The target was a nucleotidyltransferase domain protein from Ruminococcus.

Target sequence: MVTLEEMLNDETIQDIIKYAKQYDLDKVVLFGSRAKGIARKFSDYDLLIYGDEPSMLDYYLFLTDEYLSPYSFDVVIDGHYSKELKEEVDNTGVVIYEKVR

Starting nanobody, numbered sequentially: QVQLQESGGGLVQAGGSLRLSCAASGTDEIPLMAGWYRQAPGKERELVAGIYWSGETKYADSVKGRFTISRDNAKNTVYLQMNSLKPEDTAVYYCAVIVEDPDETGTLLKYWGQGTQVTVSS

Modelled complex:
Amino acid sequence: MVTLEEMLNDETIQDIIKYAKQYDLDKVVLFGSRAKGIARKFSDYDLLIYGDEPSMLDYYLFLTDEYLSPYSFDVVIDGHYSKELKEEVDNTGVVIYEKVR
Amino acid sequence: QVQLQESGGGLVQAGGSLRLSCAASGTDEIPLMAGWYRQAPGKERELVAGIYWSGETKYADSVKGRFTISRDNAKNTVYLQMNSLKPEDTAVYYCAVIVEDPDETGTLLKYWGQGTQVTVSS
């Protein structure tokens, strides 16, 4: 499992959180190899995001088309996922951002 | 395969109006999002207006009250009515849509139009 210290030292995770706040998302869950602590150097960032429809879709388009990064992002939005993916997220995912309101 | 065809751009005097259209083919479903972005020379591409699956709309502050986004689901077409145009609105306008992949639940697909020039003269 990825640790809080590892997340604080990952510039890409910090940017994911920064833009999640900017786009007013409710929550971001990191899953897949990076959440499990077994990622290779250039493994994708797998994200399940939560929020209002405009927030999630605008964030998705920004992160995947405008944000300059050597990494690829797999973004899944709340309500649009397979049962198998949701089980993976529930079992191994790490909440990296959640709005306090 | 989704394809987007934009139309309606051109040259107009300040204070005038234009109506942009973006017709989508290759899908019968309502996109999760359809919208218009613009990019002026030397600037980043910015959202101008978006319409979402719920029917909710969103506008850039600079165009509120002057521009209106709408859609015709029967024609699978989104429109941008641009009134009270200013020289600052000069840009290439891009249509964008986001759909869910019909063959892979949870996978999002995004499509961009080729862009249409809008030029507003003084």

Nothing was measured in the lab: all structures and outcomes came from computer predictions.

## Step 1: Positions 103 and 110

Changing D to S at position 103 and K to R at position 110, both in the binder's CDR3, was predicted to diminish binding sharply. D103 had made no stable contact, whereas K110 had lain against target Y60 and L61, hydrogen-bonded to T64 and formed a salt bridge with D65. The variant could not be placed reliably, leaving the cause unclear, and the starting design remained the reference.

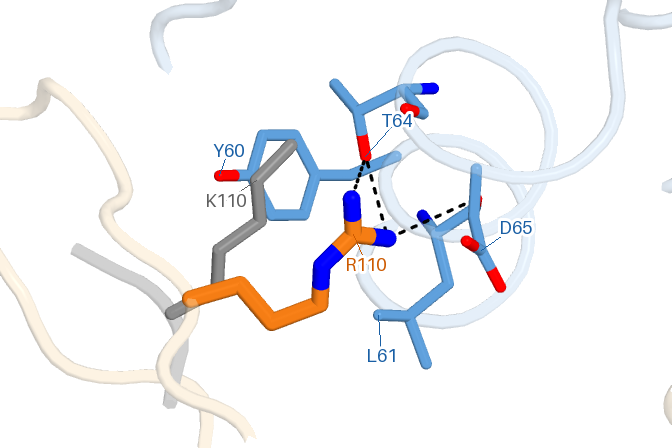
K to R at position 110 near target Y60, L61, T64 and D65, with the old side chain gray, the new one orange and target residues blue. Throughout, dashed lines are the polar contacts of just the one model drawn; the text goes by what most predictions agree on, which may be fewer bonds.

## Step 2: Positions 54 and 98

S to D at position 54 in CDR2, with I to V at position 98 in CDR3, gave a far poorer predicted binder. S54 had hydrogen-bonded to target E53, and I98 had rested on target L57 and Y60. An aspartate beside E53 might have been repelled, but no dependable structure emerged to support this. Neither edit was kept.

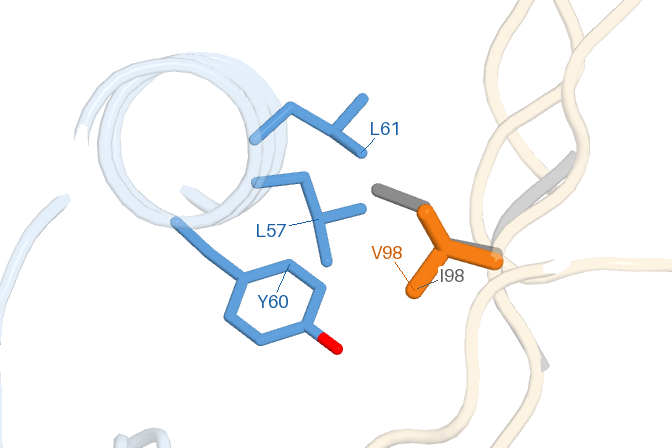
I to V at position 98, with target L57, Y60 and L61.

## Step 3: Positions 53 and 105

With W to R at position 53 in CDR2 and T to G at position 105 in CDR3, the design was more likely to bind, by the model. Binder W53 had only grazed target E53, while arginine formed a salt bridge with it. Glycine gave up the threonine's packing on target Y81, perhaps freeing the loop to adjust. In the framework, binder Y37 gained a hydrogen bond to target D65, and R45 lost its salt bridge to target E66. Either edit could have helped, and both entered the reference.

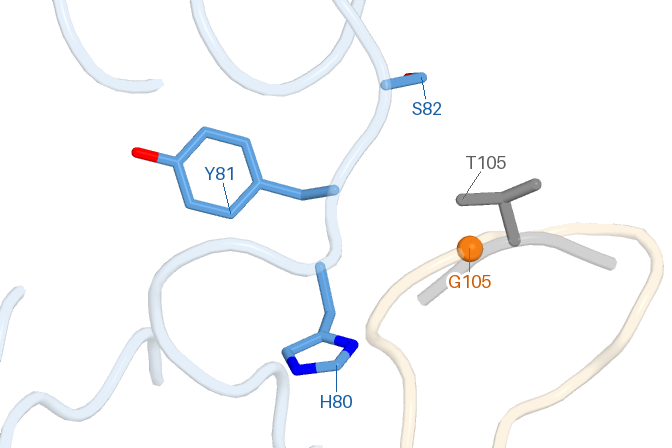
T to G at position 105, with target H80, Y81 and S82.

## Step 4: Positions 54 and 98

S to N at position 54 and I to V at position 98 were together predicted to boost binding, and both were kept. S54 no longer had a stable contact, and asparagine merely brushed target P54. I98 had reached target L57, Y60 and L61, while the smaller valine kept only Y60. Binder L32 also gained target I77, so the loops may have settled differently. Valine's success here made the aspartate the likelier problem in step 2.

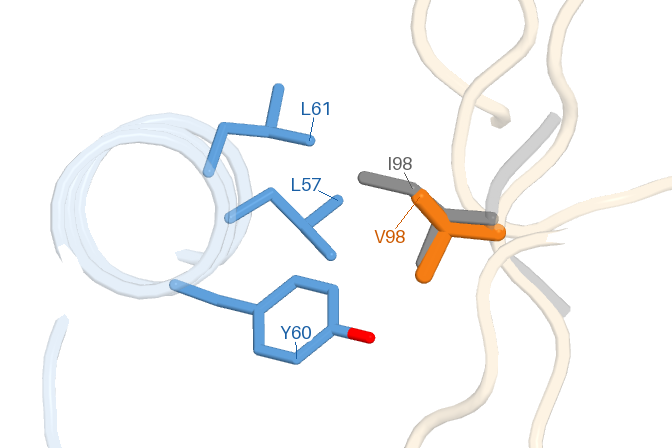
I to V at position 98, beside target L57, Y60 and L61.

## Step 5: Positions 52 and 109

The variant with Y to W at position 52 in CDR2 and L to Y at position 109 in CDR3 was predicted to bind much more weakly, and was dropped. Tryptophan still covered target P54 and L57, but lost the tyrosine's hydrogen bond to target D58, a plausible cost of removing the hydroxyl. Both residues at 109 only skimmed target Y60.

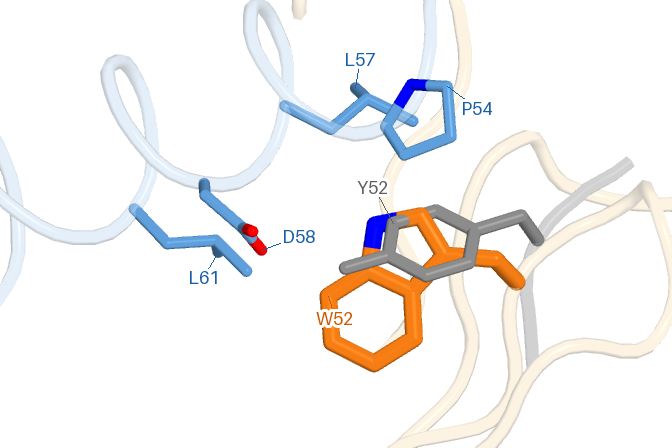
Y to W at position 52, with target P54, L57, D58 and L61.

## Step 6: Positions 98 and 110

Binding became far less likely, by the model, after V to A at position 98 and K to L at position 110. No credible complex was found. Alanine offered less surface for target Y60, and leucine could reproduce neither the lysine's hydrogen bond to target T64 nor its salt bridge to D65. Either loss might have mattered, and the reference stood.

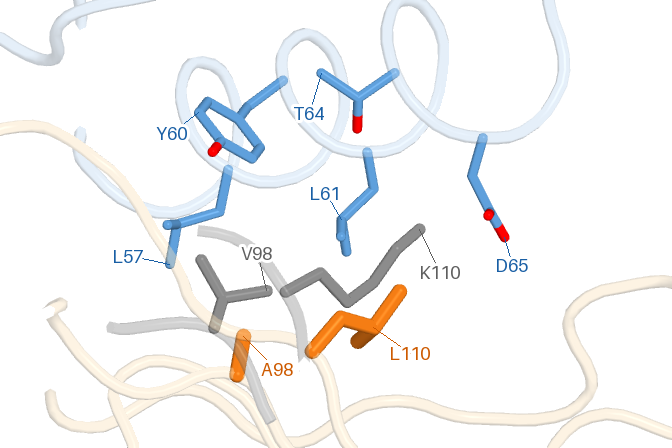
V to A at position 98 and K to L at position 110, with target L57, Y60, L61, T64 and D65.

## Step 7: Positions 33 and 109

M to L at position 33 in CDR1, alongside L to T at position 109, produced a better predicted binder and a new reference. M33 had packed against target L61, whereas leucine reached both L57 and L61. Its branched side chain may have fitted this hydrophobic helix face better. Threonine at 109 stayed marginal to target Y60, although its contribution could not be separated.

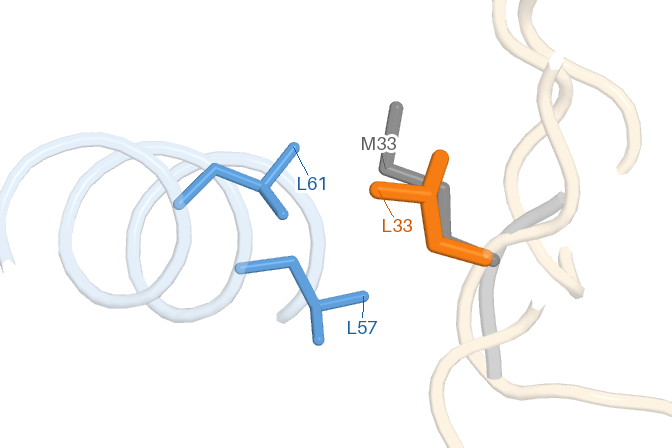
M to L at position 33, with target L57 and L61.

## Step 8: Positions 99 and 107

V to L at position 99 and T to I at position 107, both in CDR3, left predicted binding about the same. Neither residue at 99 engaged the target consistently, and isoleucine lay against target D74 as threonine had. Extra hydrophobic surface presumably offered little beside an acid. The reference was unchanged.

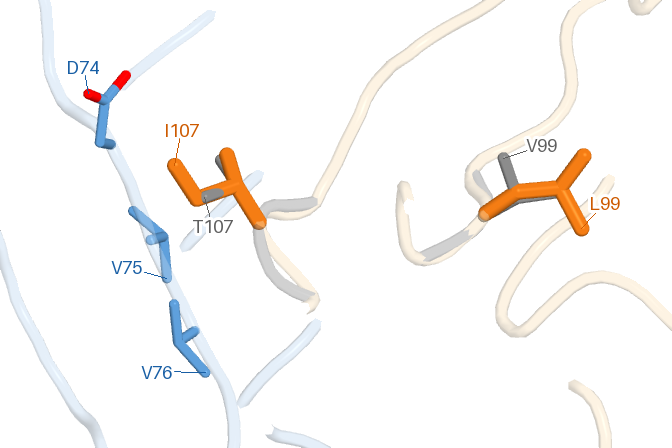
V to L at position 99 and T to I at position 107, with target D74, V75 and V76.

## Step 9: Positions 105 and 110

G to S at position 105 and K to Y at position 110 were predicted to diminish binding greatly, and were discarded. In the reference, G105 now made a backbone-to-backbone hydrogen bond with target S82. Serine might have disturbed it, while tyrosine removed the charge that paired with target D65. The variant's placement was too uncertain to tell these apart.

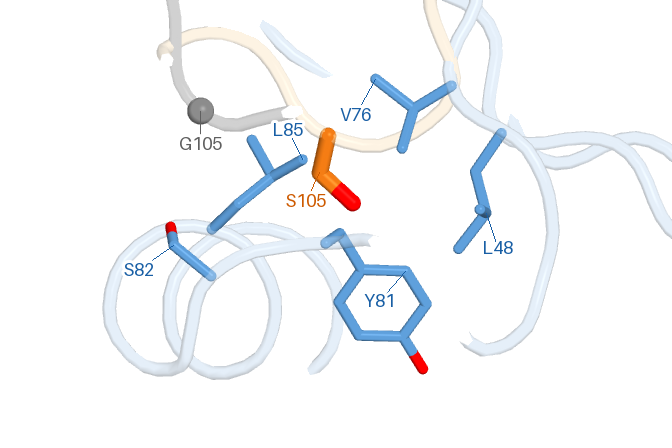
G to S at position 105, laid onto the reference's pose, with target V76, Y81, S82 and L85.

## Step 10: Positions 52 and 100

A much poorer predicted binder came from Y to E at position 52 and E to N at position 100 in CDR3. Glutamate kept target L57 but lost P54, and replaced the hydrogen bond to D58 with a nearby like charge, probably repulsive. Binder L32 also lost target L57 and I77. Asparagine at 100 preserved the contact with target H80. The pair was set aside.

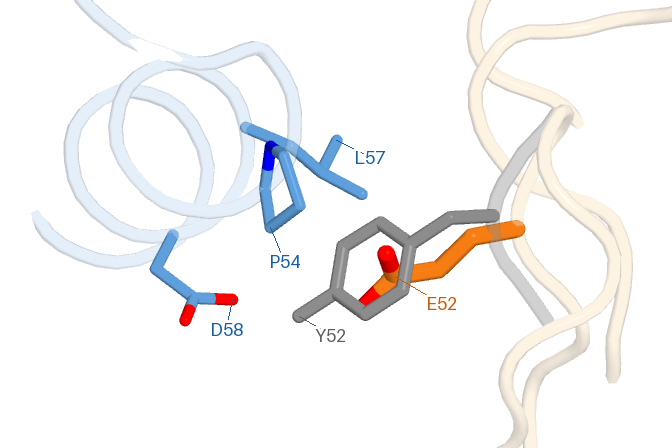
Y to E at position 52, with target P54, L57 and D58.

## Step 11: Positions 58 and 109

After K to H at position 58 in CDR2 and T to I at position 109, the design was predicted to bind far more weakly. Binder K58 had formed a salt bridge with target D58, but the shorter, mostly neutral histidine held no contact. Binder Y52 also stopped packing against that aspartate. Position 109 remained peripheral, so the lost charge pair seemed the likelier cause. The reference stayed.

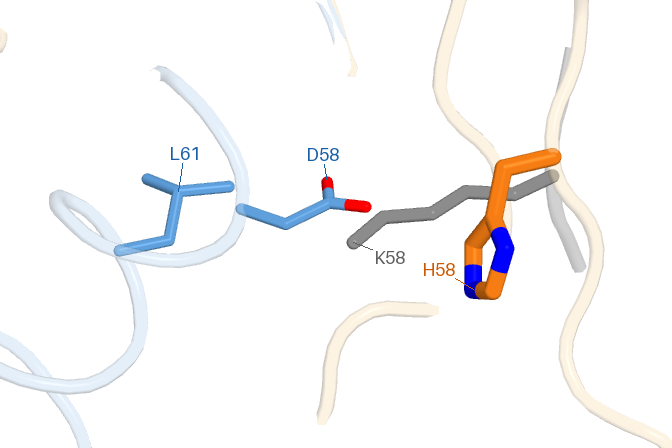
K to H at position 58, with target D58 and L61.

## Step 12: Positions 54 and 108

N to L at position 54 and L to K at position 108 in CDR3 made binding much less likely, by the model, and were not kept. N54 had hardly met the target, but L108 had nestled against target Y60, V75 and I77, with backbone hydrogen bonds to Y60 and V75. A charge probably suited that hydrophobic patch badly, though the variant yielded no trustworthy structure.

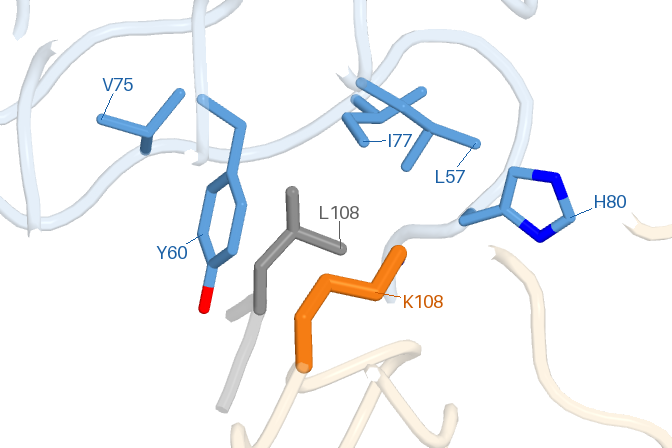
L to K at position 108, with target L57, Y60, V75, I77 and H80.

## Step 13: Positions 105 and 110

Pairing G to N at position 105 with K to N at position 110 was predicted to diminish binding steeply. N105 still hydrogen-bonded to target S82, but no longer backbone to backbone. N110 bonded to target Y60 and T64 without replacing the salt bridge to D65, and binder Y37 lost its hold on D65 too. New neutral contacts apparently did not compensate, and the reference was retained.

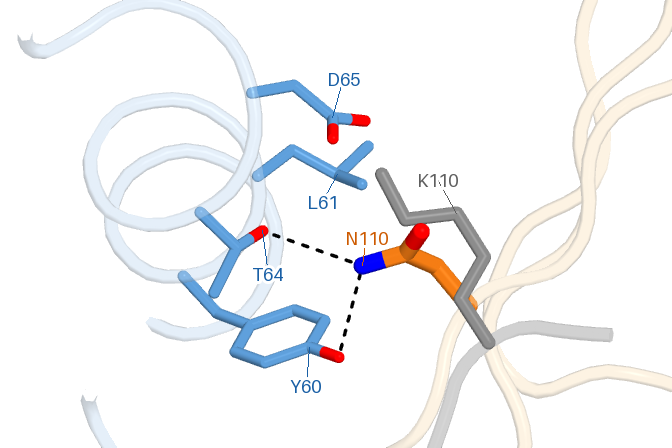
K to N at position 110, with target Y60, L61, T64 and D65.

## Step 14: Positions 105 and 108

G to S at position 105 with L to M at position 108 gave a poorer predicted binder, though the drop was less severe. Serine lost the backbone bond to target S82, again suggesting a preference for glycine. Methionine retained the hydrophobic patch and the backbone bond to target V75, and added L57, but lost the bond to Y60. Neither edit went forward.

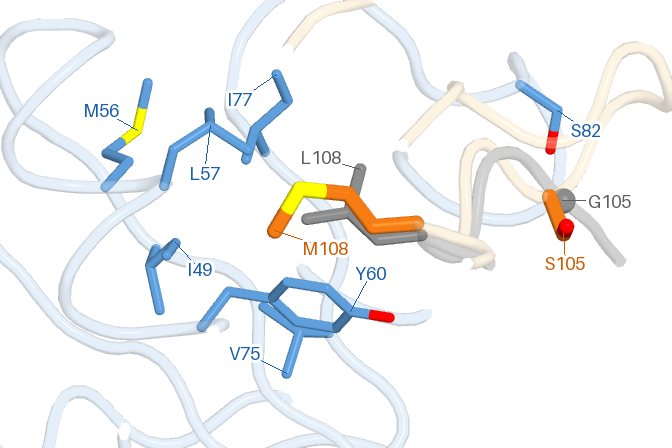
G to S at position 105 and L to M at position 108, with target L57, Y60, V75, I77 and S82.

## Step 15: Positions 107 and 110

The design carrying T to A at position 107 and K to A at position 110 was far less likely to bind, by the model, and was dropped. It had no convincing docked position. The edits trimmed the side chain resting on target D74 and removed the one bonding to T64 and D65. As in steps 6, 9 and 13, losing the positive charge at 110 was a likely contributor.

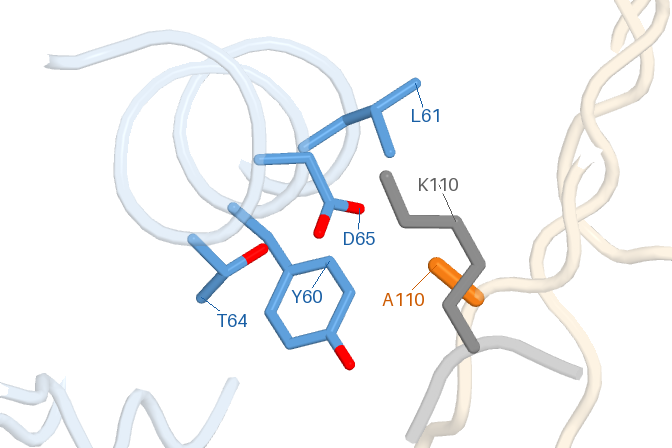
K to A at position 110, with target Y60, L61, T64 and D65.

## Step 16: Positions 58 and 107

Predicted binding weakened greatly with K to A at position 58 and T to Q at position 107. Glutamine added a hydrogen bond to target D74, but alanine gave up the salt bridge to target D58, and binder G105 lost its backbone bond to target S82. Together with step 11, this suggested that the lysine mattered. The reference held.

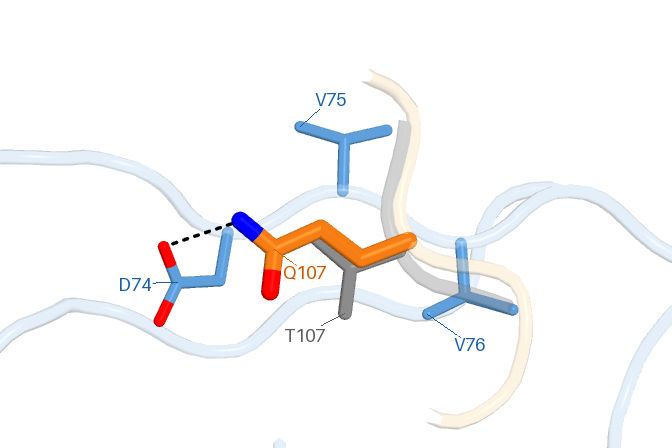
T to Q at position 107, with target D74, V75 and V76.

## Step 17: Positions 100 and 110

With E to A at position 100 and K to R at position 110, the design was predicted to bind more tightly and became the reference. Alanine largely withdrew from target H80, and binder L32 shifted from target I77 to H80, perhaps using the freed space. Arginine kept the salt bridge to target D65, though the hydrogen bonds from 110 to T64 and from binder Y37 to D65 disappeared. The contacts did not clearly explain the gain, but arginine's poor showing in step 1 evidently depended on its context.

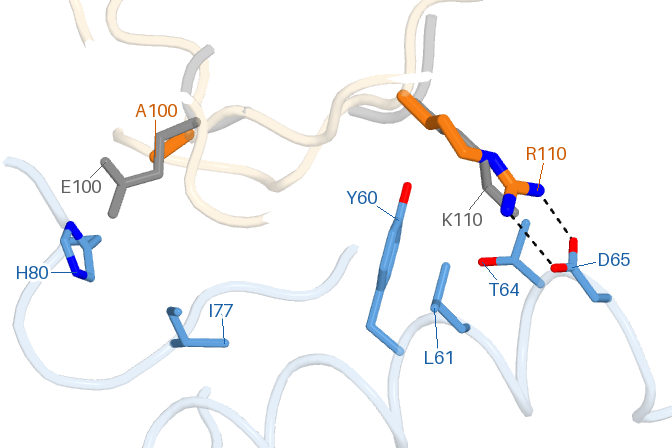
E to A at position 100 and K to R at position 110, with target Y60, T64, D65 and H80.

## What the target wanted

The best design combined the edits from steps 3, 4, 7 and 17. It was a far better predicted binder than the start, with a confidently modelled interface.

Final sequence: QVQLQESGGGLVQAGGSLRLSCAASGTDEIPLLAGWYRQAPGKERELVAGIYRNGETKYADSVKGRFTISRDNAKNTVYLQMNSLKPEDTAVYYCAVVVADPDEGGTLTRYWGQGTQVTVSS

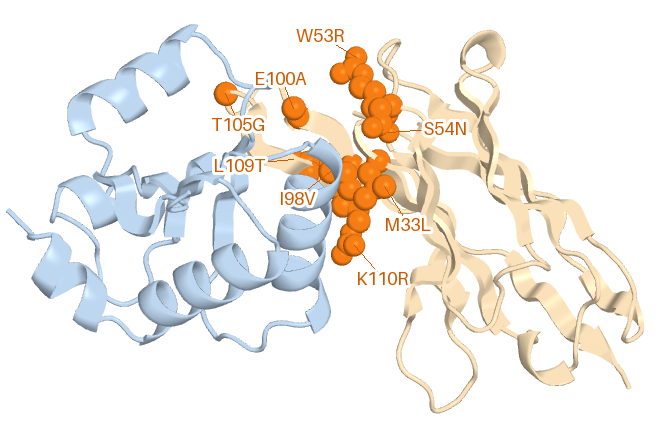
The final complex, with the target pale blue, the binder pale orange and side chains that differ from the start as orange spheres.

The predictions favored a hydrophobic center: binder L32, L33 and V98 against target L57, Y60, L61 and H80, and binder L108 against target Y60, V75 and I77. Backbone hydrogen bonds held CDR3 in place, from L108 to target V75 and from G105 to target S82, while T107 rested on target D74.

Around that center, they favored partners for the target's acids: lysine or arginine at 110 for D65, and both lysine at 58 and tyrosine at 52 for D58. The salt bridge first made by binder R53 was not among the final contacts.

Because edits came in pairs, individual preferences remained inferences. The predictions argued against neutral residues at 58 or 110, acids at 52 or 54, tryptophan at 52, a charge at 108, and replacing the glycine at 105.